Substitutions in a minibinder against the SseB N-terminal domain

A binder for this site has to cover exposed aromatic and aliphatic side chains on beta strands while satisfying the polar groups scattered among them. Burying a greasy surface is usually favorable, but burying a hydroxyl or a backbone amide without a partner has a cost. The target is an SseB protein N-terminal domain-containing protein from Curtobacterium, and the binder is a 72-residue miniprotein. All structures and binding effects described here are computed, and none has been measured.

Target sequence: MSVATARIVGLDTAGIRRTRAEADGTTDRLPHVVPVAPDLGVVLADDSGALLTEPALRELGWTDDDVVRAAVEVAQQQADGDVAVVRPGTVVVQDPDLAVLLVAAPSSLQGIDLEGAPVLFPVAPTTFILTGADDATGLQTAAGLAAQILADEDGGVLSGPPVVLGSDGWQPFRHDGVDADLRTIRALWTSTAANLQQEALQAVLERRGEDVHVAPVSVARLDDGDAAFAYSAWTEDVETIVAAVDTVVLVTLDGQTLPMPFSRLRELVPGNVDELAVRPVRYRLHGYPDVEGLRAQL

Starting binder: MKKLSRHEYLVIKAHAQTLADVTSAAGWSDERIVEAVDQLVADLVNNYGKTETVTVTVTDEDGKEFTATYKP

The predicted pose of the binder on its target:
């Protein structure tokens, strides 16, 4: 067996593939994905283009470190160093082999002139936007472009949230100067990934005999206004499986509503919220709370 | 008017509340908010049972748009 290529994949996308395979009973054919950043992993393909599975790699005796090493080696042999320059200090990496080096071997970024720590917006397979953490204009450009690409749901997206390179590798990126754009990126990605997951996850849970509703994610935004936000309803009639949304709207059987920041719901009724082991992450909401009691605490 | 299940009715209330909250915070008049909620409800009722995403766009007096995307 020979490794012909390596590619960066989204971990939420891999999780959706896993959930679909579970619904279909085909999990033995899943590619093996090795995480290399908060929302990104690497996969290997042979010379026929077939993605290497966990059983195939186990037969070789390869560890995850061996997979990452092989990915870097093949990407180094094939990467074209050219990037599309958007402005001084802000580039778009269109070469998927170079994207593997950026994510899995970031020390290979030496010689790229960025202001401060590298910030990566890994929006699509041919659109890894790279700028510097101290480059306010570059950040505004990158965040705005990423949000626009995610808003175009036909764009073949990879991941939404940006990362910054720290001493321990890639870490989630936060920055007050582009906070509205970063919140919009997260809301749009949460909606995209969770809505792709919804049908398969519903099917898996129903096959297990669970009487639950996997909620879709809605996104609301005001033109030229504040950041977009993601929300889902938790209706009193059914246990509800929500994504990591900004807001959960509680609706009682008689039609009373209470919008709550999801973080506050988790704080006030932690025993009613269970995190599920899936990607994108989901939370089981159960034991419908006293809505009037919660309203009094807001 | 399409016949809705109980669950669908409750979900529509969540969407209506969200629209009302966002537009109220943006300073829309009560009359415009009511018109927007009516538009939203009609769009959702007409699209329930479909797998496609519904986009609702409503506009204030100054031409600013509220846009929301739903999966019915």
């Amino acid at each position: 067996m020979s490794v012909a290529t390596a590619r960066i994949v989204g971990l939420d996308t891999a999780g959706i593939r896993r959930t679909r395979a579970e619904a279909d009973g085909t999990t033995d054919r899943l590619p093996h994905v090795v995480p290399v950043a908060p929302d990104l992993g690497v996969v290997l393909a042979d010379d026929s283009g077939a993605l290497l599975t966990e059983p195939a790699l186990r037969e070789l005796g390869w560890t995850d470190d061996d997979v990452v090493r092989a990915a870097v080696e093949v990407a180094q042999q094939q990467a074209d160093g050219d990037v599309a320059v958007v402005r001084p200090g802000t580039v778009v990496v269109q070469d998927p082999d170079l994207a593997v080096l950026l994510v899995a071997a970031p020390s290979s970024l030496q010689g790229i002139d960025l202001e401060g720590a590298p910030v990566l917006f890994p929006v699509a397979p041919t659109t890894f936007i790279l700028t510097g953490a101290d480059d306010a204009t570059g950040l505004q450009t990158a965040a705005g472009l990423a949000a626009q690409i995610l808003a175009d749901e036909d764009g073949g997206v990879l991941s939404g949230p940006p990362v910054v390179l720290g001493s321990d590798g890639w870490q989630p990126f936060r920055h007050d100067g582009v906070d509205a754009d970063l919140r919009t990126i997260r809301a749009l990605w949460t909606s995209t990934a969770a809505n792709l997951q919804q049908e398969a996850l519903q099917a898996v849970l129903e096959r297990r005999g669970e009487d639950v509703h996997v909620a879709p994610v809605s996104v609301a935004r005001l033109d030229d206004g504040d950041a977009a936000f993601a929300y889902s309803a938790w209706t009193e009639d059914v246990e509800t499986i929500v994504a990591a949304v900004d807001t959960v709207v509680l609706v009682t059987l008689d039609g009373q509503t209470l919008p709550m920041p999801f973080s506050r719901l988790r704080e006030l009724v932690p025993g009613n919220v269970d995190e599920l082991a899936v990607r994108p992450v989901r939370y089981r909401l159960h034991g419908y709370p006293d809505v009037e009691g919660l309203r009094a605490q807001l | 008017m399409k016949k809705l299940s109980r669950h669908e009715y409750l979900v529509i209330k969540a969407h209506a509340q969200t629209l009302a909250d966002v537009t109220s915070a943006a300073g829309w008049s009560d009359e415009r908010i009511v018109e927007a909620v009516d538009q939203l409800v009609a769009d959702l009722v007409n699209n329930y049972g479909k797998t496609e995403t519904v986009t609702v766009t409503v506009t204030d007096e100054d031409g600013k748009e509220f846009t929301a995307t739903y999966k019915p």

In the starting model, the binder's first helix lies across the target, with His7 hydrogen bonding to target Thr235 and Asp237, and His15 to target Tyr231. The binder's second strand makes backbone hydrogen bonds with target Val219, Arg221 and Asp223. Throughout, residues numbered above 72 belong to the target and the others to the binder. Each substitution is made in the best design so far and compared with it.

If T18F is made, the binder is predicted to bind the target far worse. Thr18, in the first helix, rests against target Phe229 and Tyr231. Phenylalanine keeps both and also reaches Thr247, Val249 and Pro259, but binder Gln17 loses its hydrogen bond to Thr257 and its contact with Pro259. The ring seems to gain its contacts at its neighbor's expense.

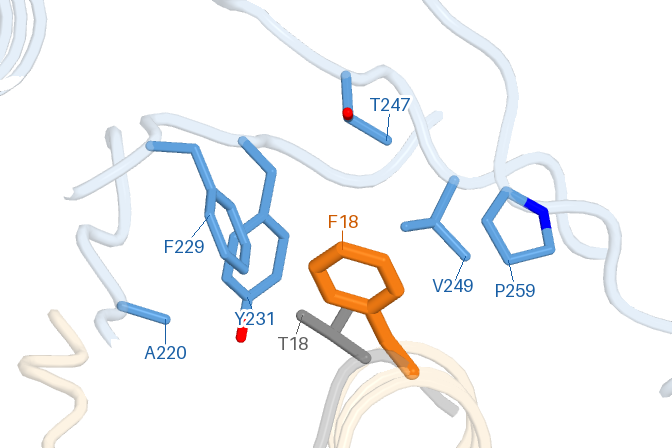
T18F, with the old side chain in gray, the new one in orange and target residues, including Phe229, Tyr231 and Pro259, in blue. These views use one predicted model apiece and draw its polar contacts as dashes; only those that persist from model to model count as bonds in the text.

If the binder is edited by L10Y, it is expected to bind much less strongly. Leu10, also in the first helix, sits against target Thr235, Asp237, Val251 and Leu253. With tyrosine, the binder cannot be placed reliably, so crowding by the longer, rigid side chain is only a possible explanation.

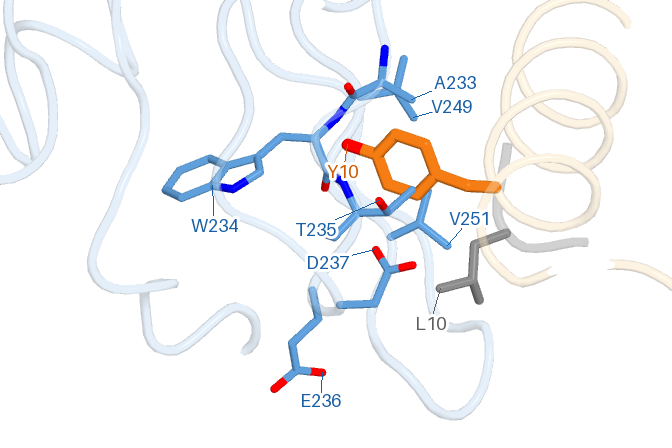
L10Y laid onto the earlier design's pose, near target Thr235, Asp237 and Val251.

The predicted effect of V22Y on affinity is strongly detrimental. Val22, farther along the same helix, touches target Phe229. Tyrosine adds Leu222, yet binder His7 stops packing against Thr235 and Leu10 leaves Leu253. Accommodating the ring may disturb the other end of the helix.

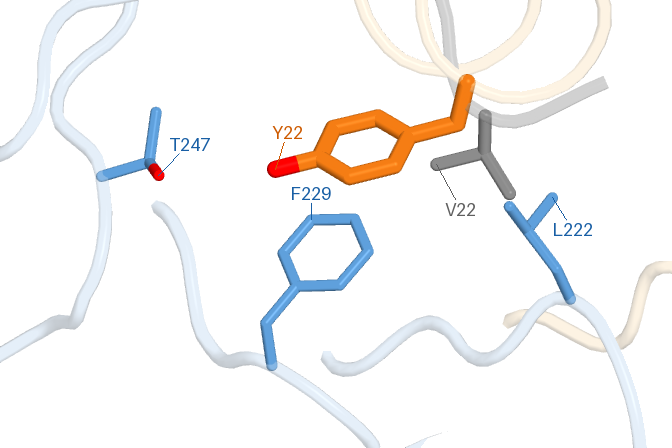
V22Y beside target Leu222, Phe229 and Thr247.

With T69L, the modelled binding is far worse. Thr69, in the second strand, makes a backbone hydrogen bond with target Val219, and the leucine variant has no dependable pose. A backbone contact does not itself explain a side-chain preference, though beta-branched threonine may hold the strand in shape better.

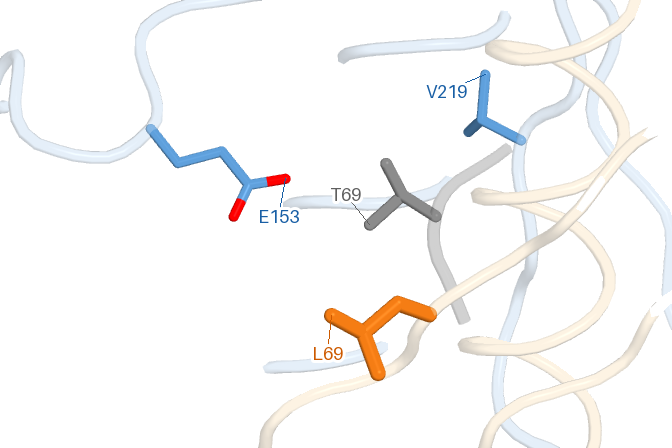
T69L laid onto the earlier design's pose, with target Glu153 and Val219.

Edited by N47F, the binder is predicted to bind much more strongly. Asn47, in the second helix, has no lasting contact with the target, whereas phenylalanine lies against target Gln198 and Pro216. Aromatic rings stack well on proline, which plausibly gives this helix an anchor. The pose also shifts: binder His7 gains Val238, Ala14 gains Val251 and His15 hydrogen bonds to Ser218. In exchange, His7 loses its bond to Asp237, and Leu10 leaves Thr235 and Asp237. N47F is carried forward.

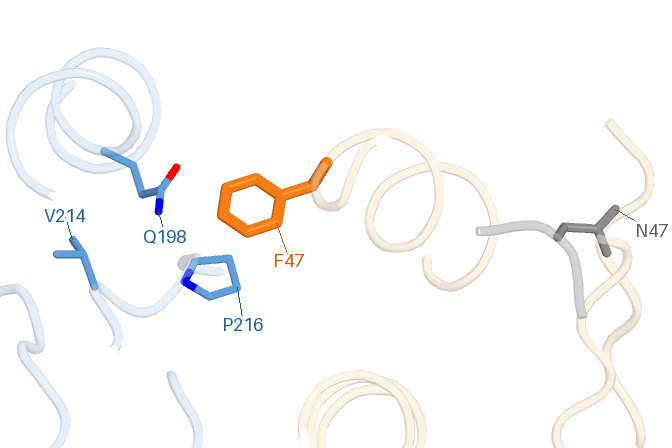
N47F with target Gln198, Val214 and Pro216, the old binder laid onto the new pose.

The computed effect of H15L on affinity is detrimental. His15, in the first helix, hydrogen bonds to target Ser218 and lies against Tyr231. Leucine keeps the packing and backbone hydrogen bond with Tyr231 and adds Ser232 and Ala233, but it cannot bond to the serine. Elsewhere, binder Val11 and Val22 gain packing, while Trp28 loses a hydrogen bond to Asp223. The added nonpolar contact apparently does not repay the polar losses.

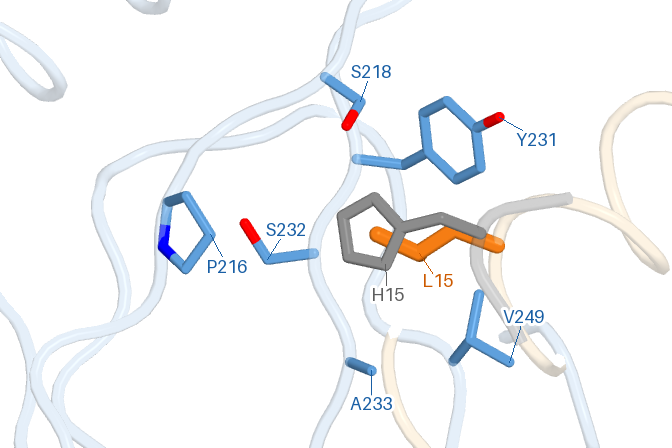
H15L among target Ser218, Tyr231, Ser232 and Ala233.

If R6K is made, the binder is expected to bind about equally well. Arg6, early in the first helix, hydrogen bonds to the backbone of target Leu253. Lysine keeps the charge but makes no persistent contact, while binder Leu10 gains Val251. The arginine's bond may be worth little, or the new packing may offset its loss. Arg6 stays.

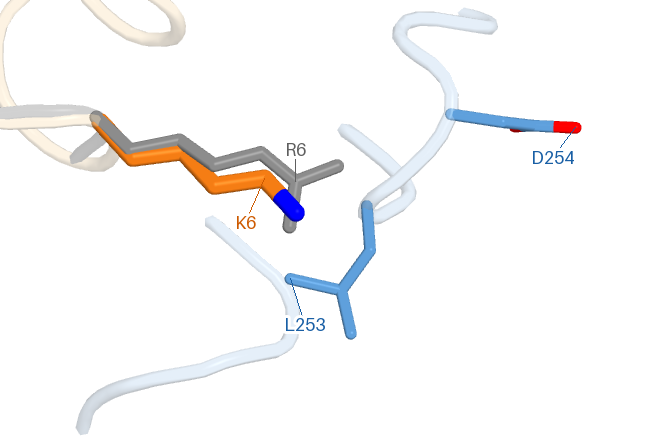
R6K near target Leu253 and Asp254.

After L19I, the binder is predicted to bind about as strongly as before. Both isomers touch target Ala220 from the first helix, suggesting that either shape covers this small side chain. Binder His7 gains a hydrogen bond to His213 and Leu10 meets Val251, with no clear benefit. The substitution is not kept.

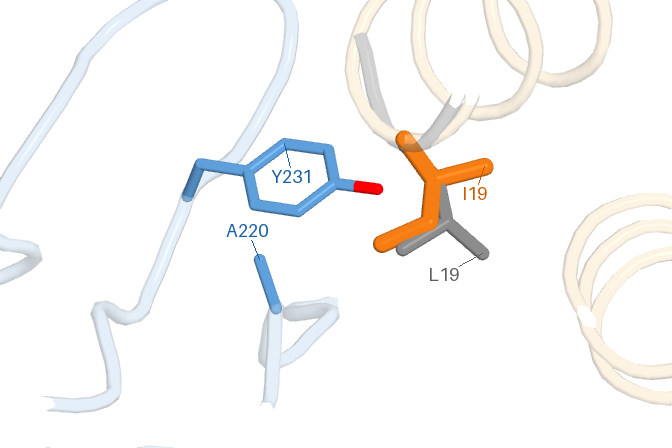
L19I beside target Ala220 and Tyr231.

For L44V, the expected effect on affinity is strongly detrimental. Leu44, in the second helix, presses on target Pro216, the residue that Phe47 also covers. The shorter valine only grazes Pro216 and Ser218, and it is less suited to a helix. Although the first helix gains some contacts, binder Ala14 loses Val251 and Trp28 loses its bond to Asp223. Leucine's reach to the proline probably matters.

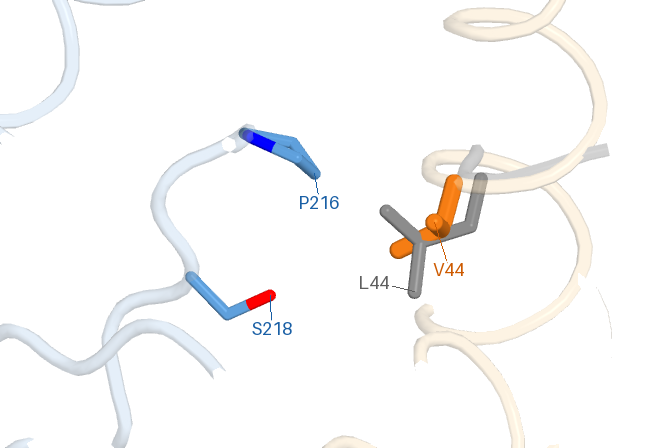
L44V with target Pro216 and Ser218.

With V22L, the binder is modelled to bind about equally well. Leucine keeps valine's contact with target Phe229 and adds Leu222. Other contacts are traded: binder Leu10 gains Thr235 and Val251, Trp28 moves its hydrogen bond from Asp223 to the Leu222 backbone, and Arg6 and Leu19 lose their partners. Tyrosine also reaches Leu222, so that contact alone seems insufficient, and flexible leucine may simply be easier to accommodate. Val22 stays.

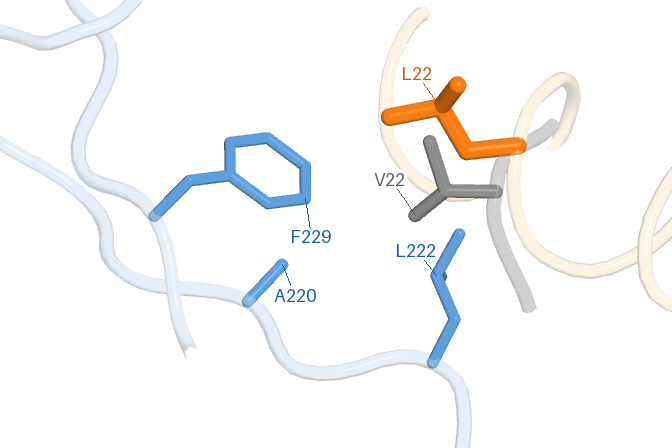
V22L near target Ala220, Leu222 and Phe229.

If the binder is edited by A20V, it is predicted to bind more strongly. Neither alanine nor valine at this first-helix position holds a contact with the target, so the interface does not explain the gain. Better packing within the binder is one possibility. The best design so far now carries A20V/N47F.

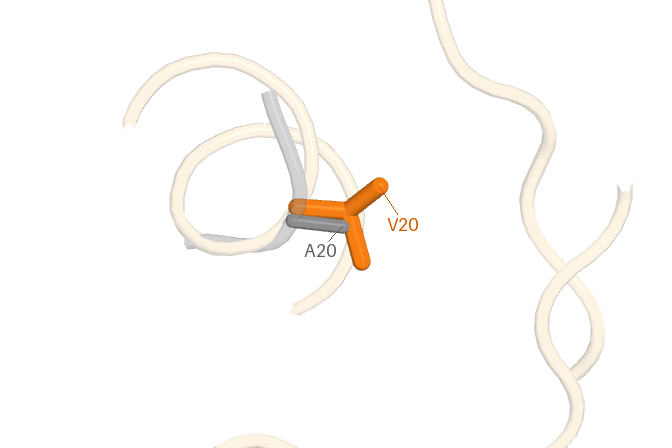
A20V, with no target residue close enough to be drawn.

The modelled effect of L40W on affinity is strongly detrimental. Leu40, in the second helix, only brushes target Ser218 and Tyr231. Tryptophan settles against Ser218 and Val219, and binder Leu10 gains Val251. These gains do not account for the result, but the bulky indole may strain the binder or shield polar groups from water.

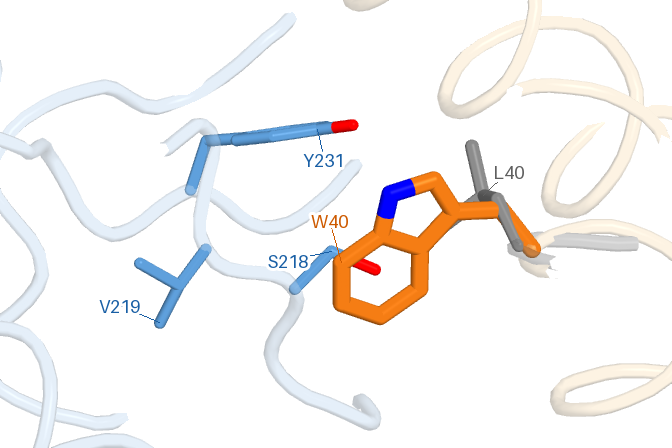
L40W beside target Ser218, Val219 and Tyr231.

If A14I is made, the binder is expected to bind far worse. Ala14 sets its methyl group against target Val251, and the isoleucine variant yields no trustworthy placement. The first helix probably approaches the target too closely here to admit a larger, branched side chain.

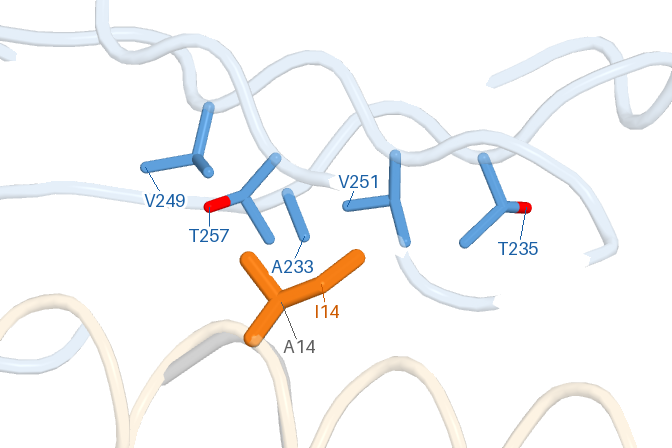
A14I laid onto the earlier design's pose, among target Ala233, Val249 and Val251.

When H15L is made with Val20 present, the binder is predicted to bind less strongly. Leucine again gives up the hydrogen bond to target Ser218, keeps Tyr231 and adds Ser232 and Ala233. Binder Val22 gains Leu222, while Tyr48 loses Pro216. Seeing the same result in both backgrounds supports a role for histidine's polar ring.

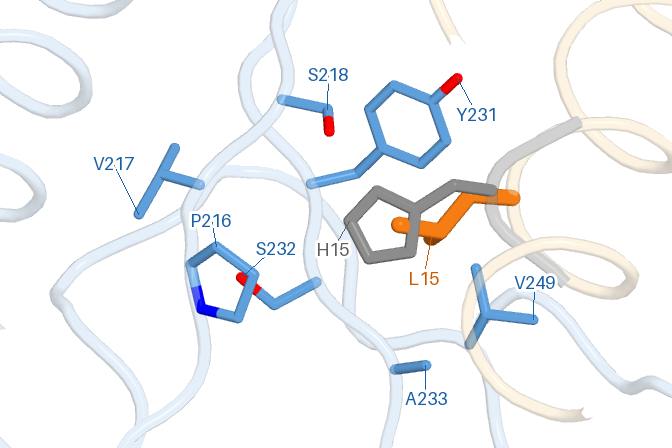
H15L with target Pro216, Ser218, Tyr231 and Ala233.

The predicted effect of L10Y on the affinity of the A20V/N47F design is detrimental. Leu10 now only skims the target around Thr235 and Val251. Tyrosine lies against Val251, Asp254 and Gly255 and hydrogen bonds to the Leu253 backbone, but binder Ala14 loses Val251 and Thr18 loses Val249. The ring may prop the helix away from the surface. The penalty is milder than in the starting design, perhaps because the shifted pose leaves more room.

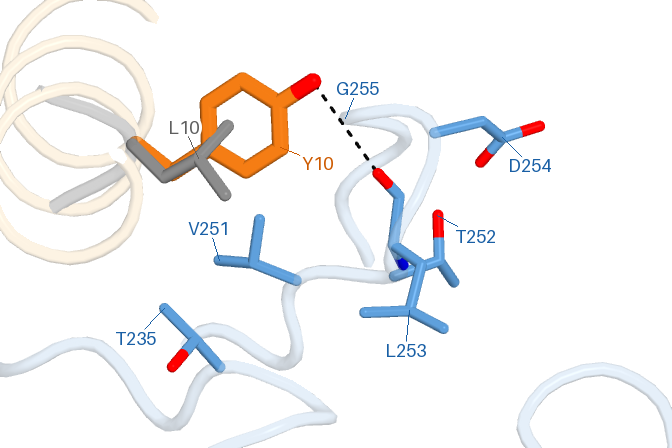
L10Y near target Val251, Leu253, Asp254 and Gly255.

The best design overall is A20V/N47F, which is predicted to bind far better than the starting binder and has a confidently modelled interface.

Final binder: MKKLSRHEYLVIKAHAQTLVDVTSAAGWSDERIVEAVDQLVADLVNFYGKTETVTVTVTDEDGKEFTATYKP

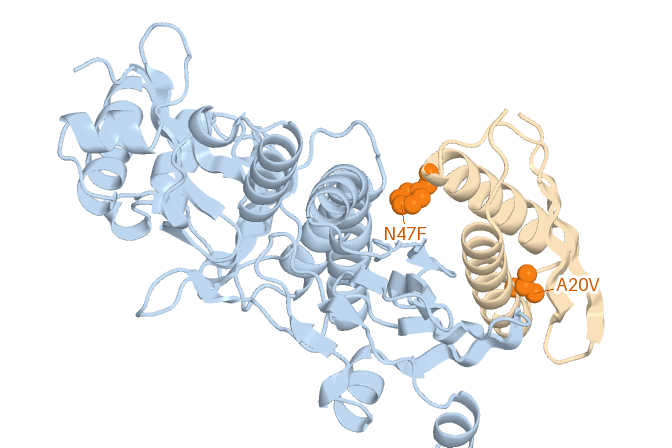
The final complex, with the target in pale blue, the binder in pale orange and the A20V/N47F side chains as orange spheres.

The predictions favor a binder that engages this target with both helices. On the second, they favor an aromatic ring at position 47 against target Gln198 and Pro216, and leucine's reach at 44. Binder Tyr48 joins them on the proline and hydrogen bonds to His213, while Arg32 forms a salt bridge with Asp223 and the loop residue Trp28 covers Leu222.

On the first helix, the favored design keeps hydrogen-bonding side chains, His15 for target Ser218 and His7 for Thr235. It places small residues, Ala14 and Thr18, over the hydrophobic surface of Phe229, Tyr231, Val249 and Val251. Medium aliphatic side chains suit positions 19 and 22, position 6 accepts arginine or lysine, and valine is preferred to alanine at 20 without any steady target contact.

The predictions argue against the bulkier side chains tried at binder positions 10, 14, 18 and 40, tyrosine at 22, leucine at 15, valine at 44 and, in the starting pose, leucine at 69. Extra contacts are a poor guide by themselves, so judge each new side chain also by what its neighbors lose.